Shaping a nanobody against an ester cyclase

The target is an ester cyclase, or possibly one domain of it.

Target sequence: MRSATSTALRVVARNLELYDTGNVAGADEVFAPDVIDHNPAGDAASGIDGMRALIAAVRDGFTGTQHRILFQQELPGGWVVLHWRMTGTHTGDAFGFAASGNPVDINGTDIIRVVDGEITEIHHVEELLKLTQQISSGAQSA

The binder is a 114-residue nanobody, a single antibody domain with three binding loops, CDR1 to CDR3.

Starting sequence: QVQLVESGGGLVQAGGSLRLSCAASGSISSFSRTGWYRQAPGKQRELVAAIFKSGSTDYADSVKGRFTLSRDNAKNTVYLQMNSLKPEDTAVYYCNVRTKEYYWGQGTQVTVSS

Computed backbone of the complex, before any changes:
Amino acid sequence: MRSATSTALRVVARNLELYDTGNVAGADEVFAPDVIDHNPAGDAASGIDGMRALIAAVRDGFTGTQHRILFQQELPGGWVVLHWRMTGTHTGDAFGFAASGNPVDINGTDIIRVVDGEITEIHHVEELLKLTQQISSGAQSA
Amino acid sequence: QVQLVESGGGLVQAGGSLRLSCAASGSISSFSRTGWYRQAPGKQRELVAAIFKSGSTDYADSVKGRFTLSRDNAKNTVYLQMNSLKPEDTAVYYCNVRTKEYYWGQGTQVTVSS
């Protein structure tokens, strides 16, 4: 029977919700203070401050974001692998491009470790080439 | 430094109720996370329930609908109301808070007999 949702899966889902709501302060609900981001953006701060900055950057660049989990699997040691789809609208500066109003629709994959109800490490990749193509296009349809 | 004092554990029949209390020496509304963990003999410690600075809560699926976490900011106390208790709820229950560091109580035994 697989009716119960583990703590790790709940924390992972809460993390995606922070991005969809732009809830920077909510990082304290999901991340350990010394969380390790193995794929940080540029000169991102270490630890939870780096996570706050990433959530803020998504909030500032995009509105109406929704992450939909397409696949997830919990593994021994508190690890979770998830593959998601993110949709939204490019409404602020992002990746060196001024707001276009264009829709965005990309996939990403996270590999996350949860210990005692907090994310302690994250590996993450996103379809960033596809994203930049979507946000840099003129008034083109999908 | 945060001091935590748990109380309210004990022996109870299956189907019964207990209320655990955790009194903190600091303002609980300022902690980023306050919660209860439990550990049964031979098992790993598991999260039971947490309340965050925002007031939002998280519950283990095994306790949802039976346990309710609340806080009283004036008394700097967090409560875990445990209803419809089952033998598998038998464990030592630990209060935990997070500031920049983690602080743990000493634990209180809950024993549920069939």

The site spans helical residues of the target, including Arg10, Arg14, Asp28 and Glu29, the loop residues Phe31 to Pro33, and a turn where Asp116 and Gly117 lead into a strand at Glu118. Numbering is sequential along each chain, without an antibody scheme.

Every structure and outcome here is computed, so however plausible, none has been measured. Each variant is built on and compared with the best design so far, the incumbent. Substitutions are always in the binder.

In CDR2, Phe52 rests against the target's Glu29, while Lys53 has no steady partner. Would F52L/K53R make the binder better?

Prediction: probably yes, by a wide margin, and it becomes the incumbent. Leu52 touches the target's Arg14 as well as Glu29. Arg53 forms a salt bridge with Asp28, and its backbone hydrogen-bonds to Glu29. Arginine's long reach plausibly suits this acidic patch, though the two substitutions share the credit.

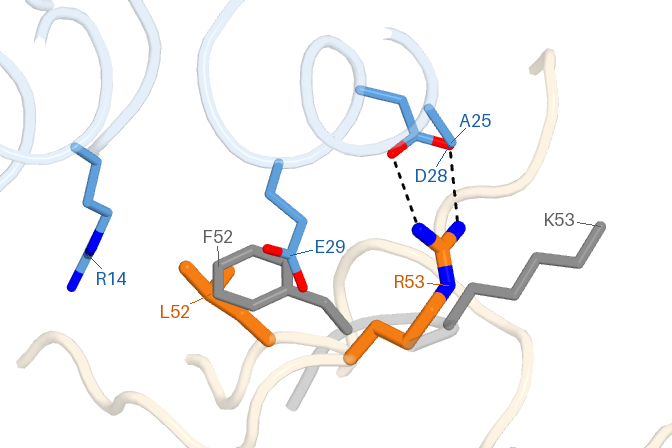
F52L/K53R beside the target's Arg14, Asp28 and Glu29, with old side chains gray, new ones orange and target residues blue. Only one of the repeated predictions is pictured each time, with dashes for its possible hydrogen bonds; a bond that most other predictions lack is treated as absent in the text.

Ser32 in CDR1 lies against the target's Asp28 and hydrogen-bonds to its backbone. Does S32A reduce binding?

Prediction: no, it increases it, and the substitution is kept. Alanine still touches Asp28, and the binder's Arg53 gains a hydrogen bond to the backbone of the target's Ala25. Serine's hydroxyl seems dispensable, and removing it may let the loops settle closer.

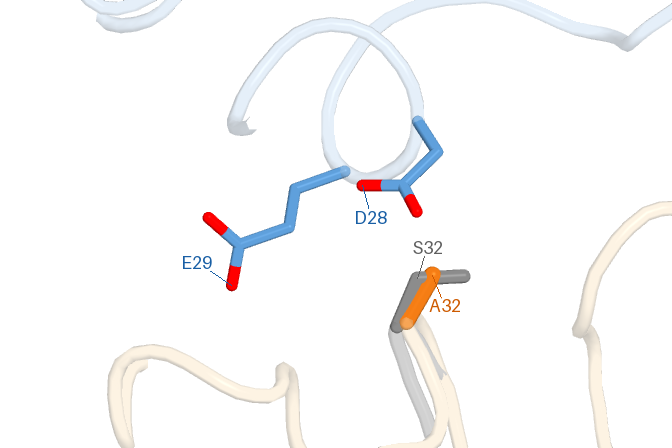
S32A with the target's Asp28 and Glu29.

Arg53 now engages the target's Ala25, Asp28 and Glu29, and Ser54 hydrogen-bonds to Glu29 through both backbone and side chain. True or false: R53L/S54T binds less tightly than the incumbent.

Prediction: true, much less tightly. No reliable binding arrangement emerges. Leucine cannot form the salt bridge, and threonine's extra methyl may crowd Glu29; either could be responsible.

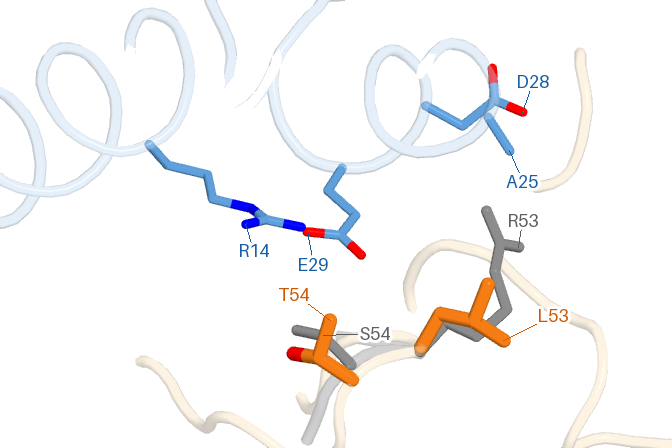
R53L/S54T with the target's Arg14, Ala25, Asp28 and Glu29.

The binder's Ala32 touches the target's Asp28, while Tyr102 in CDR3 leans on Pro33 and Glu118 and hydrogen-bonds to the latter. Would A32G/Y102D be an improvement?

Prediction: probably not; it looks far worse, with no convincing complex. Aspartate would put a negative charge beside Glu118, and glycine may loosen CDR1.

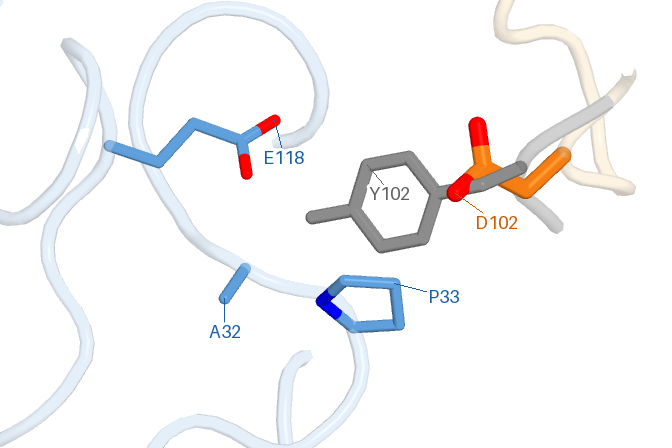
Y102D, overlaid on the incumbent's pose, with the target's Ala32, Pro33 and Glu118.

Ser54 holds the target's Glu29, whereas Ser56 only grazes Arg14. Does S54G/S56T weaken binding?

Prediction: yes, severely, and the binder's placement becomes uncertain. Glycine removes a hydroxyl that bonded to Glu29, a likely cost, although the branched threonine could also disturb the turn.

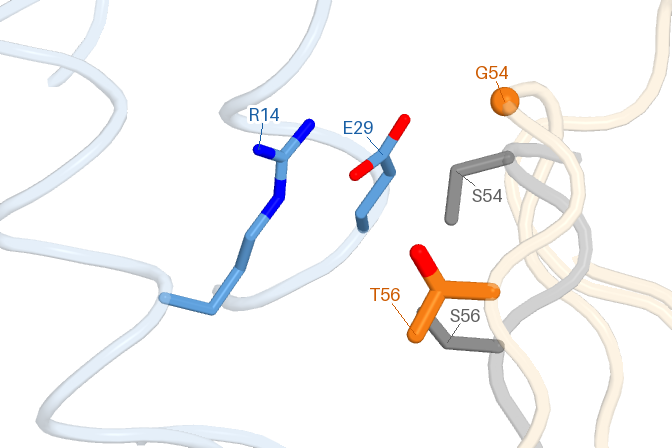
S54G/S56T with the target's Arg14 and Glu29.

Asp58 in CDR2 touches the target's Thr7 and forms salt bridges with Arg10 and Arg14, while Tyr102 bonds to Glu118. True or false: D58G/Y102L binds less tightly than the incumbent.

Prediction: true, by a lot, with no dependable fit. Glycine cannot pair with arginine, nor can a leucine side chain hydrogen-bond to glutamate, so two polar anchors probably disappear together.

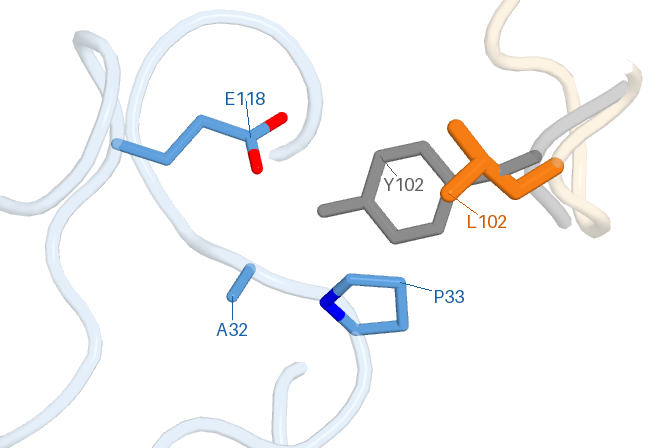
Y102L, overlaid on the incumbent's pose, with the target's Ala32, Pro33 and Glu118.

Ser54 makes its two kinds of hydrogen bond to the target's Glu29. Would S54N alone make the binder better?

Prediction: probably not; it looks far worse, and no trustworthy complex forms. Asparagine can donate hydrogen bonds too, so polarity is apparently not enough. Serine's short reach may be what positions its hydroxyl correctly.

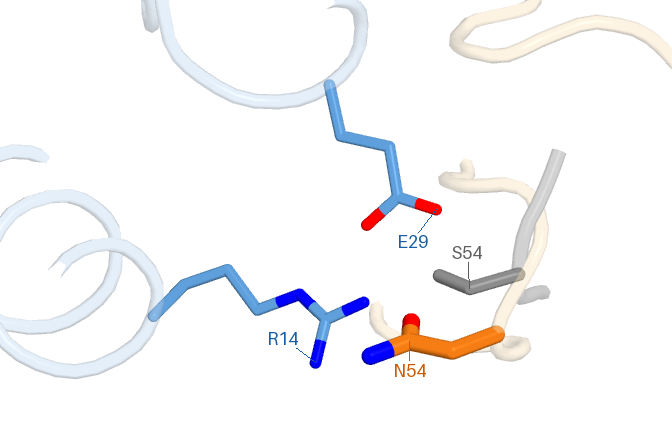
S54N with the target's Arg14 and Glu29.

Arg53 pairs with the target's Asp28 and bonds to Ala25 and Glu29, while Ser56 brushes Arg14. Does R53P/S56N reduce binding?

Prediction: yes, sharply. Pro53 merely rests on Glu29, which Asn56 hardly reaches, and the binder's Leu52, Thr57 and Asp58 lose contacts along the target's first helix. Proline has neither a charge nor a backbone NH, which plausibly unsettles CDR2.

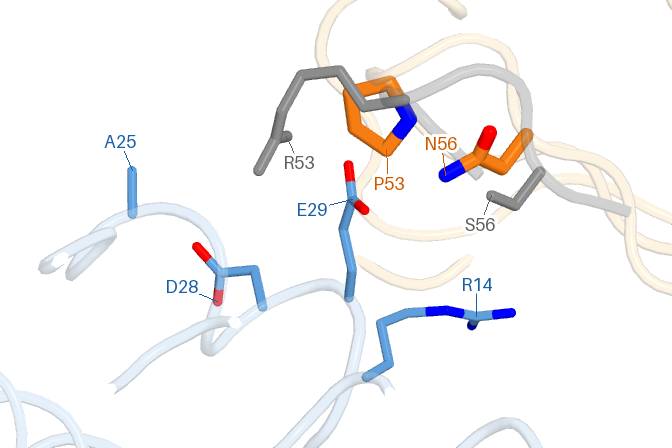
R53P/S56N with the target's Arg14, Ala25, Asp28 and Glu29.

Ser56 skims the target's Arg14, and Tyr102 contacts Pro33 and Glu118. True or false: S56G/Y102H binds less tightly than the incumbent.

Prediction: false; it binds more tightly and becomes the incumbent. His102 keeps the hydrogen bond to Glu118, while Gly56 has no lasting contact. The binder's Ala32 and Arg33 pick up the target's Glu29, and the Thr57 backbone bonds to Arg14. Glycine may relax the CDR2 turn, but neither substitution is tested alone.

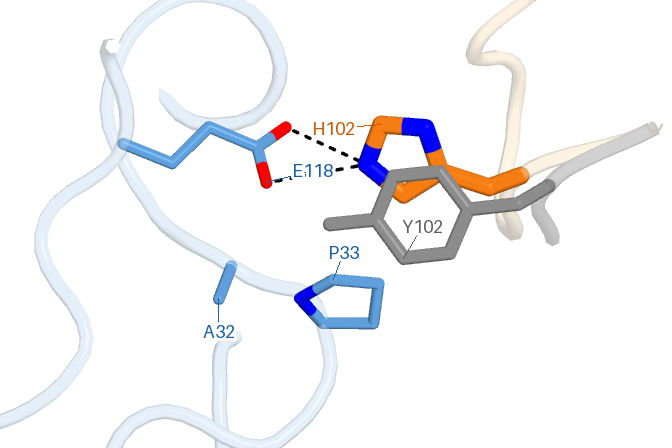
Y102H with the target's Ala32, Pro33 and Glu118.

Arg33 in CDR1 bonds to the backbones of the target's Glu29, Asp116 and Gly117 and pairs with Glu118, despite lying near the like-charged Arg14. Leu52 sits against Arg14 and Glu29. Would R33H/L52W improve the binder?

Prediction: probably not; it looks much worse, without a credible docking position. Histidine is likely too short to span arginine's partners, and tryptophan may be too bulky.

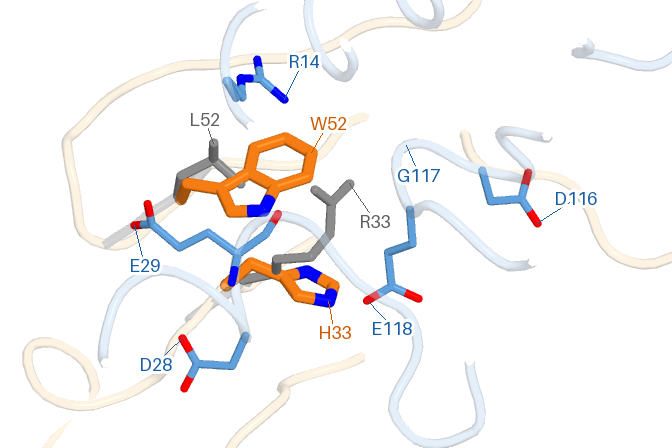
R33H/L52W, overlaid on the incumbent's pose, with the target's Arg14, Glu29 and Asp116 to Glu118.

The binder's Ala32 touches the target's Asp28 and Glu29. Arg98 in CDR3 bonds to the Asp28 and Phe31 backbones, lies against Pro33 and pairs with Glu118. Does A32S/R98S reduce binding?

Prediction: yes, greatly, leaving the complex ill defined. Serine at 32 was already the less favored choice, but losing Arg98's network is probably the larger cost.

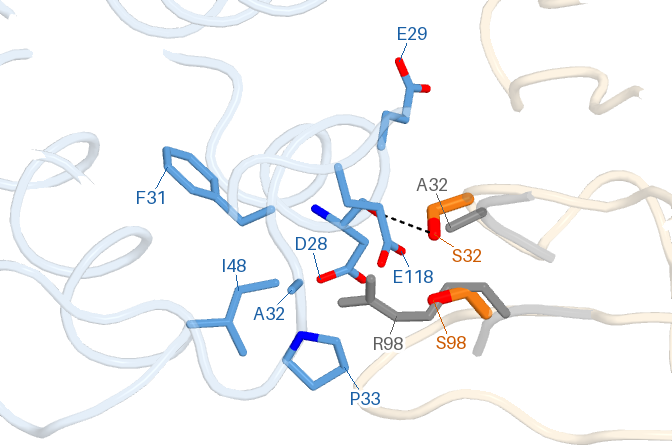
A32S/R98S with the target's Asp28, Glu29, Phe31, Pro33 and Glu118.

Arg98 links the target's Asp28 and Phe31 to Glu118, which His102 also hydrogen-bonds. True or false: R98H/H102K binds less tightly than the incumbent.

Prediction: true, far less tightly. His98 still reaches Pro33 and Glu118 but drops the backbone bonds, and the binder's Arg33 loses its bond to Glu29 and salt bridge to Glu118. New salt bridges, from Lys102 to the target's Glu118 and Arg45 to its Asp116, do not compensate. Where a positive charge sits seems to matter more than simply having one.

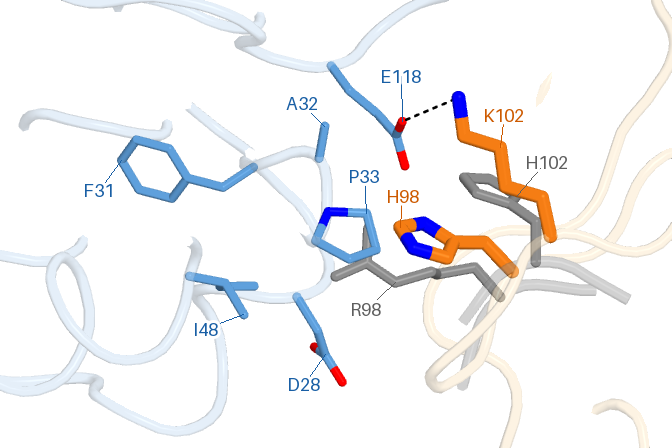
R98H/H102K with the target's Asp28, Phe31, Pro33 and Glu118.

Arg33 spans the target's Glu29 and its turn from Asp116 to Glu118, while Leu52 touches Arg14 and Glu29. Would R33Y/L52Y make the binder better?

Prediction: probably not; it looks far worse and finds no settled position. Tyrosine lacks arginine's charge and multiple donors, and a ring at 52 may fit less well than leucine.

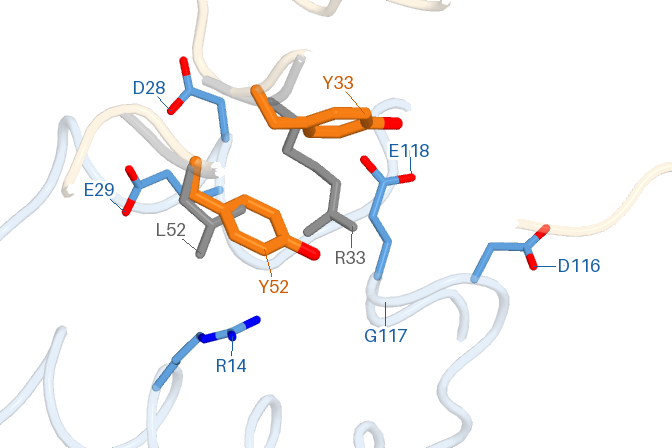
R33Y/L52Y, overlaid on the incumbent's pose, with the target's Arg14, Glu29 and Asp116 to Glu118.

Arg53 holds the target's Ala25, Asp28 and Glu29, and the Thr57 backbone bonds to Arg10 and Arg14. Does R53T/T57S weaken binding?

Prediction: yes, substantially. Thr53 retains only the backbone bond to Glu29, and Ser57 scarcely meets either arginine. The binder's Arg98 gains a salt bridge with Asp28, but CDR2 appears to have loosened in two places.

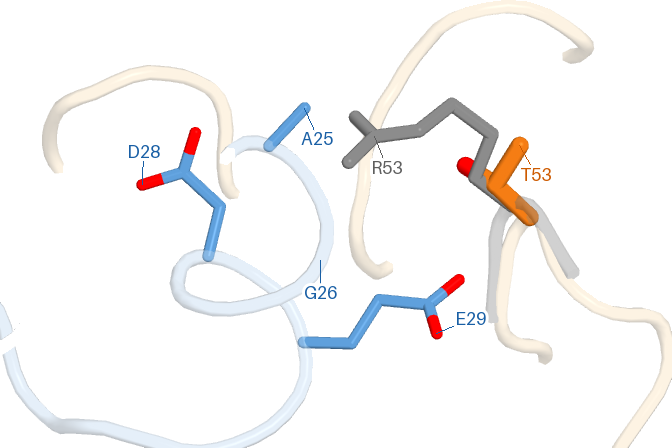
R53T with the target's Ala25, Gly26, Asp28 and Glu29.

Tyr59 makes only glancing contact with the target's Thr7. True or false: Y59S binds less tightly than the incumbent.

Prediction: false; binding is roughly equal, and the incumbent stays. Ser59 just brushes Thr7 and Arg10, suggesting that the ring contributes little at this edge.

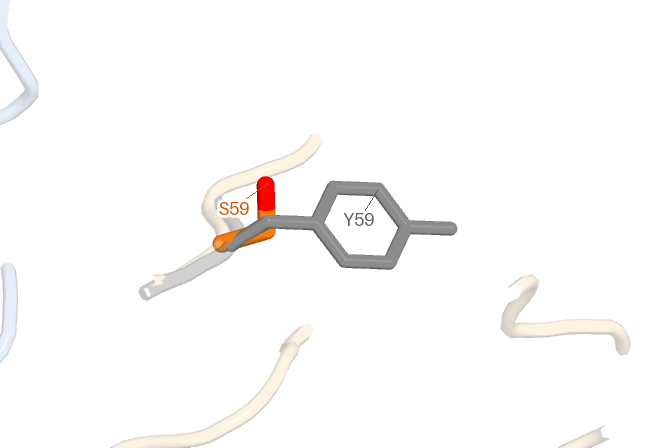
Y59S, with no target residue close enough to be drawn.

Arg33 ties the target's Glu29 to the turn at Asp116, while Tyr59 sits lightly by Thr7. Would R33N/Y59W be an improvement?

Prediction: probably not; it looks much worse, with no reliable complex. Short, neutral asparagine is the likelier culprit, though position 59's tolerance of serine need not extend to tryptophan.

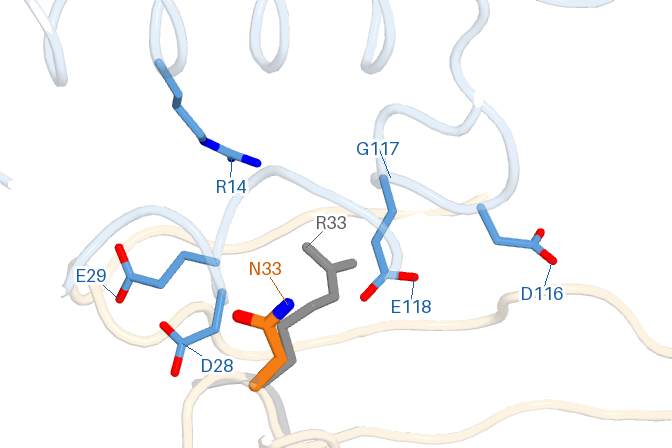
R33N, overlaid on the incumbent's pose, with the target's Arg14, Glu29 and Asp116 to Glu118.

The binder's Ala32 nestles against the target's Asp28 and Glu29. Does A32Y reduce binding?

Prediction: yes, heavily, and the fit becomes uncertain. A space that suits a methyl group probably has no room for an aromatic ring.

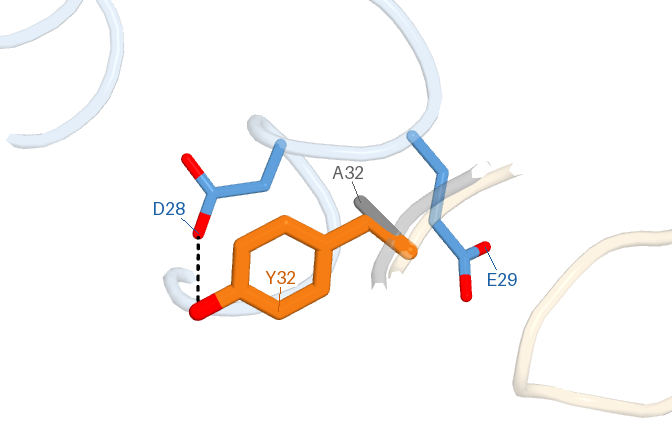
A32Y with the target's Asp28 and Glu29.

Arg53 and Arg98 both contact the target's Asp28, and they form salt bridges with Asp28 and Glu118 respectively. True or false: R53L/R98S binds less tightly than the incumbent.

Prediction: true, far less tightly, with no convincing arrangement. Removing two positive charges and their hydrogen bonds likely leaves this acidic surface without enough partners.

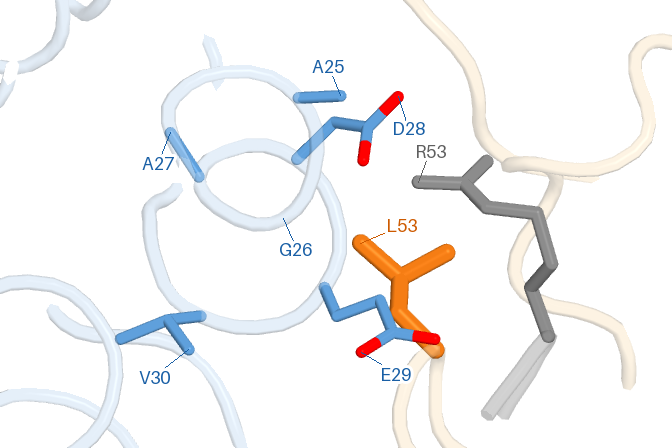
R53L, overlaid on the incumbent's pose, with the target's Ala25, Asp28 and Glu29.

The best design carries S32A/F52L/K53R/S56G/Y102H. It is predicted to be far better than the start, with a confidently modelled interface.

Final sequence: QVQLVESGGGLVQAGGSLRLSCAASGSISSFARTGWYRQAPGKQRELVAAILRSGGTDYADSVKGRFTLSRDNAKNTVYLQMNSLKPEDTAVYYCNVRTKEHYWGQGTQVTVSS

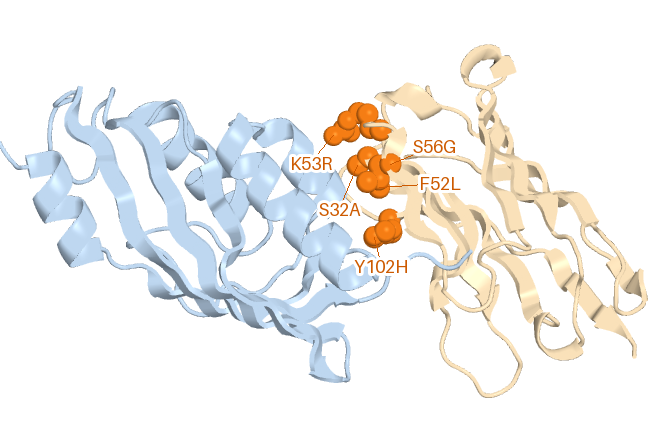
The whole final complex, with the target pale blue, the binder pale orange and side chains that differ from the start as orange spheres.

For this target, the predictions favor arginines at binder positions 33, 53 and 98, which reach the target's Asp28, Glu118 and nearby backbone atoms. Every variant replacing one of them fares far worse, although each also carries another substitution. On the target's basic helix, the favored partners are Asp58, pairing with Arg14, and Thr57, bonding through its backbone.

The clearest individual preferences are for small side chains: alanine at binder position 32 and serine at 54, both by the target's Glu29. Leucine at 52, glycine at 56 and a hydrogen-bonding histidine at 102 are favored as parts of pairs, while 59 tolerates serine. The predictions advise against aromatic bulk at 32 or 52, enlarging Ser54, placing an acid beside the target's Glu118, and trading an interface arginine for something shorter or neutral.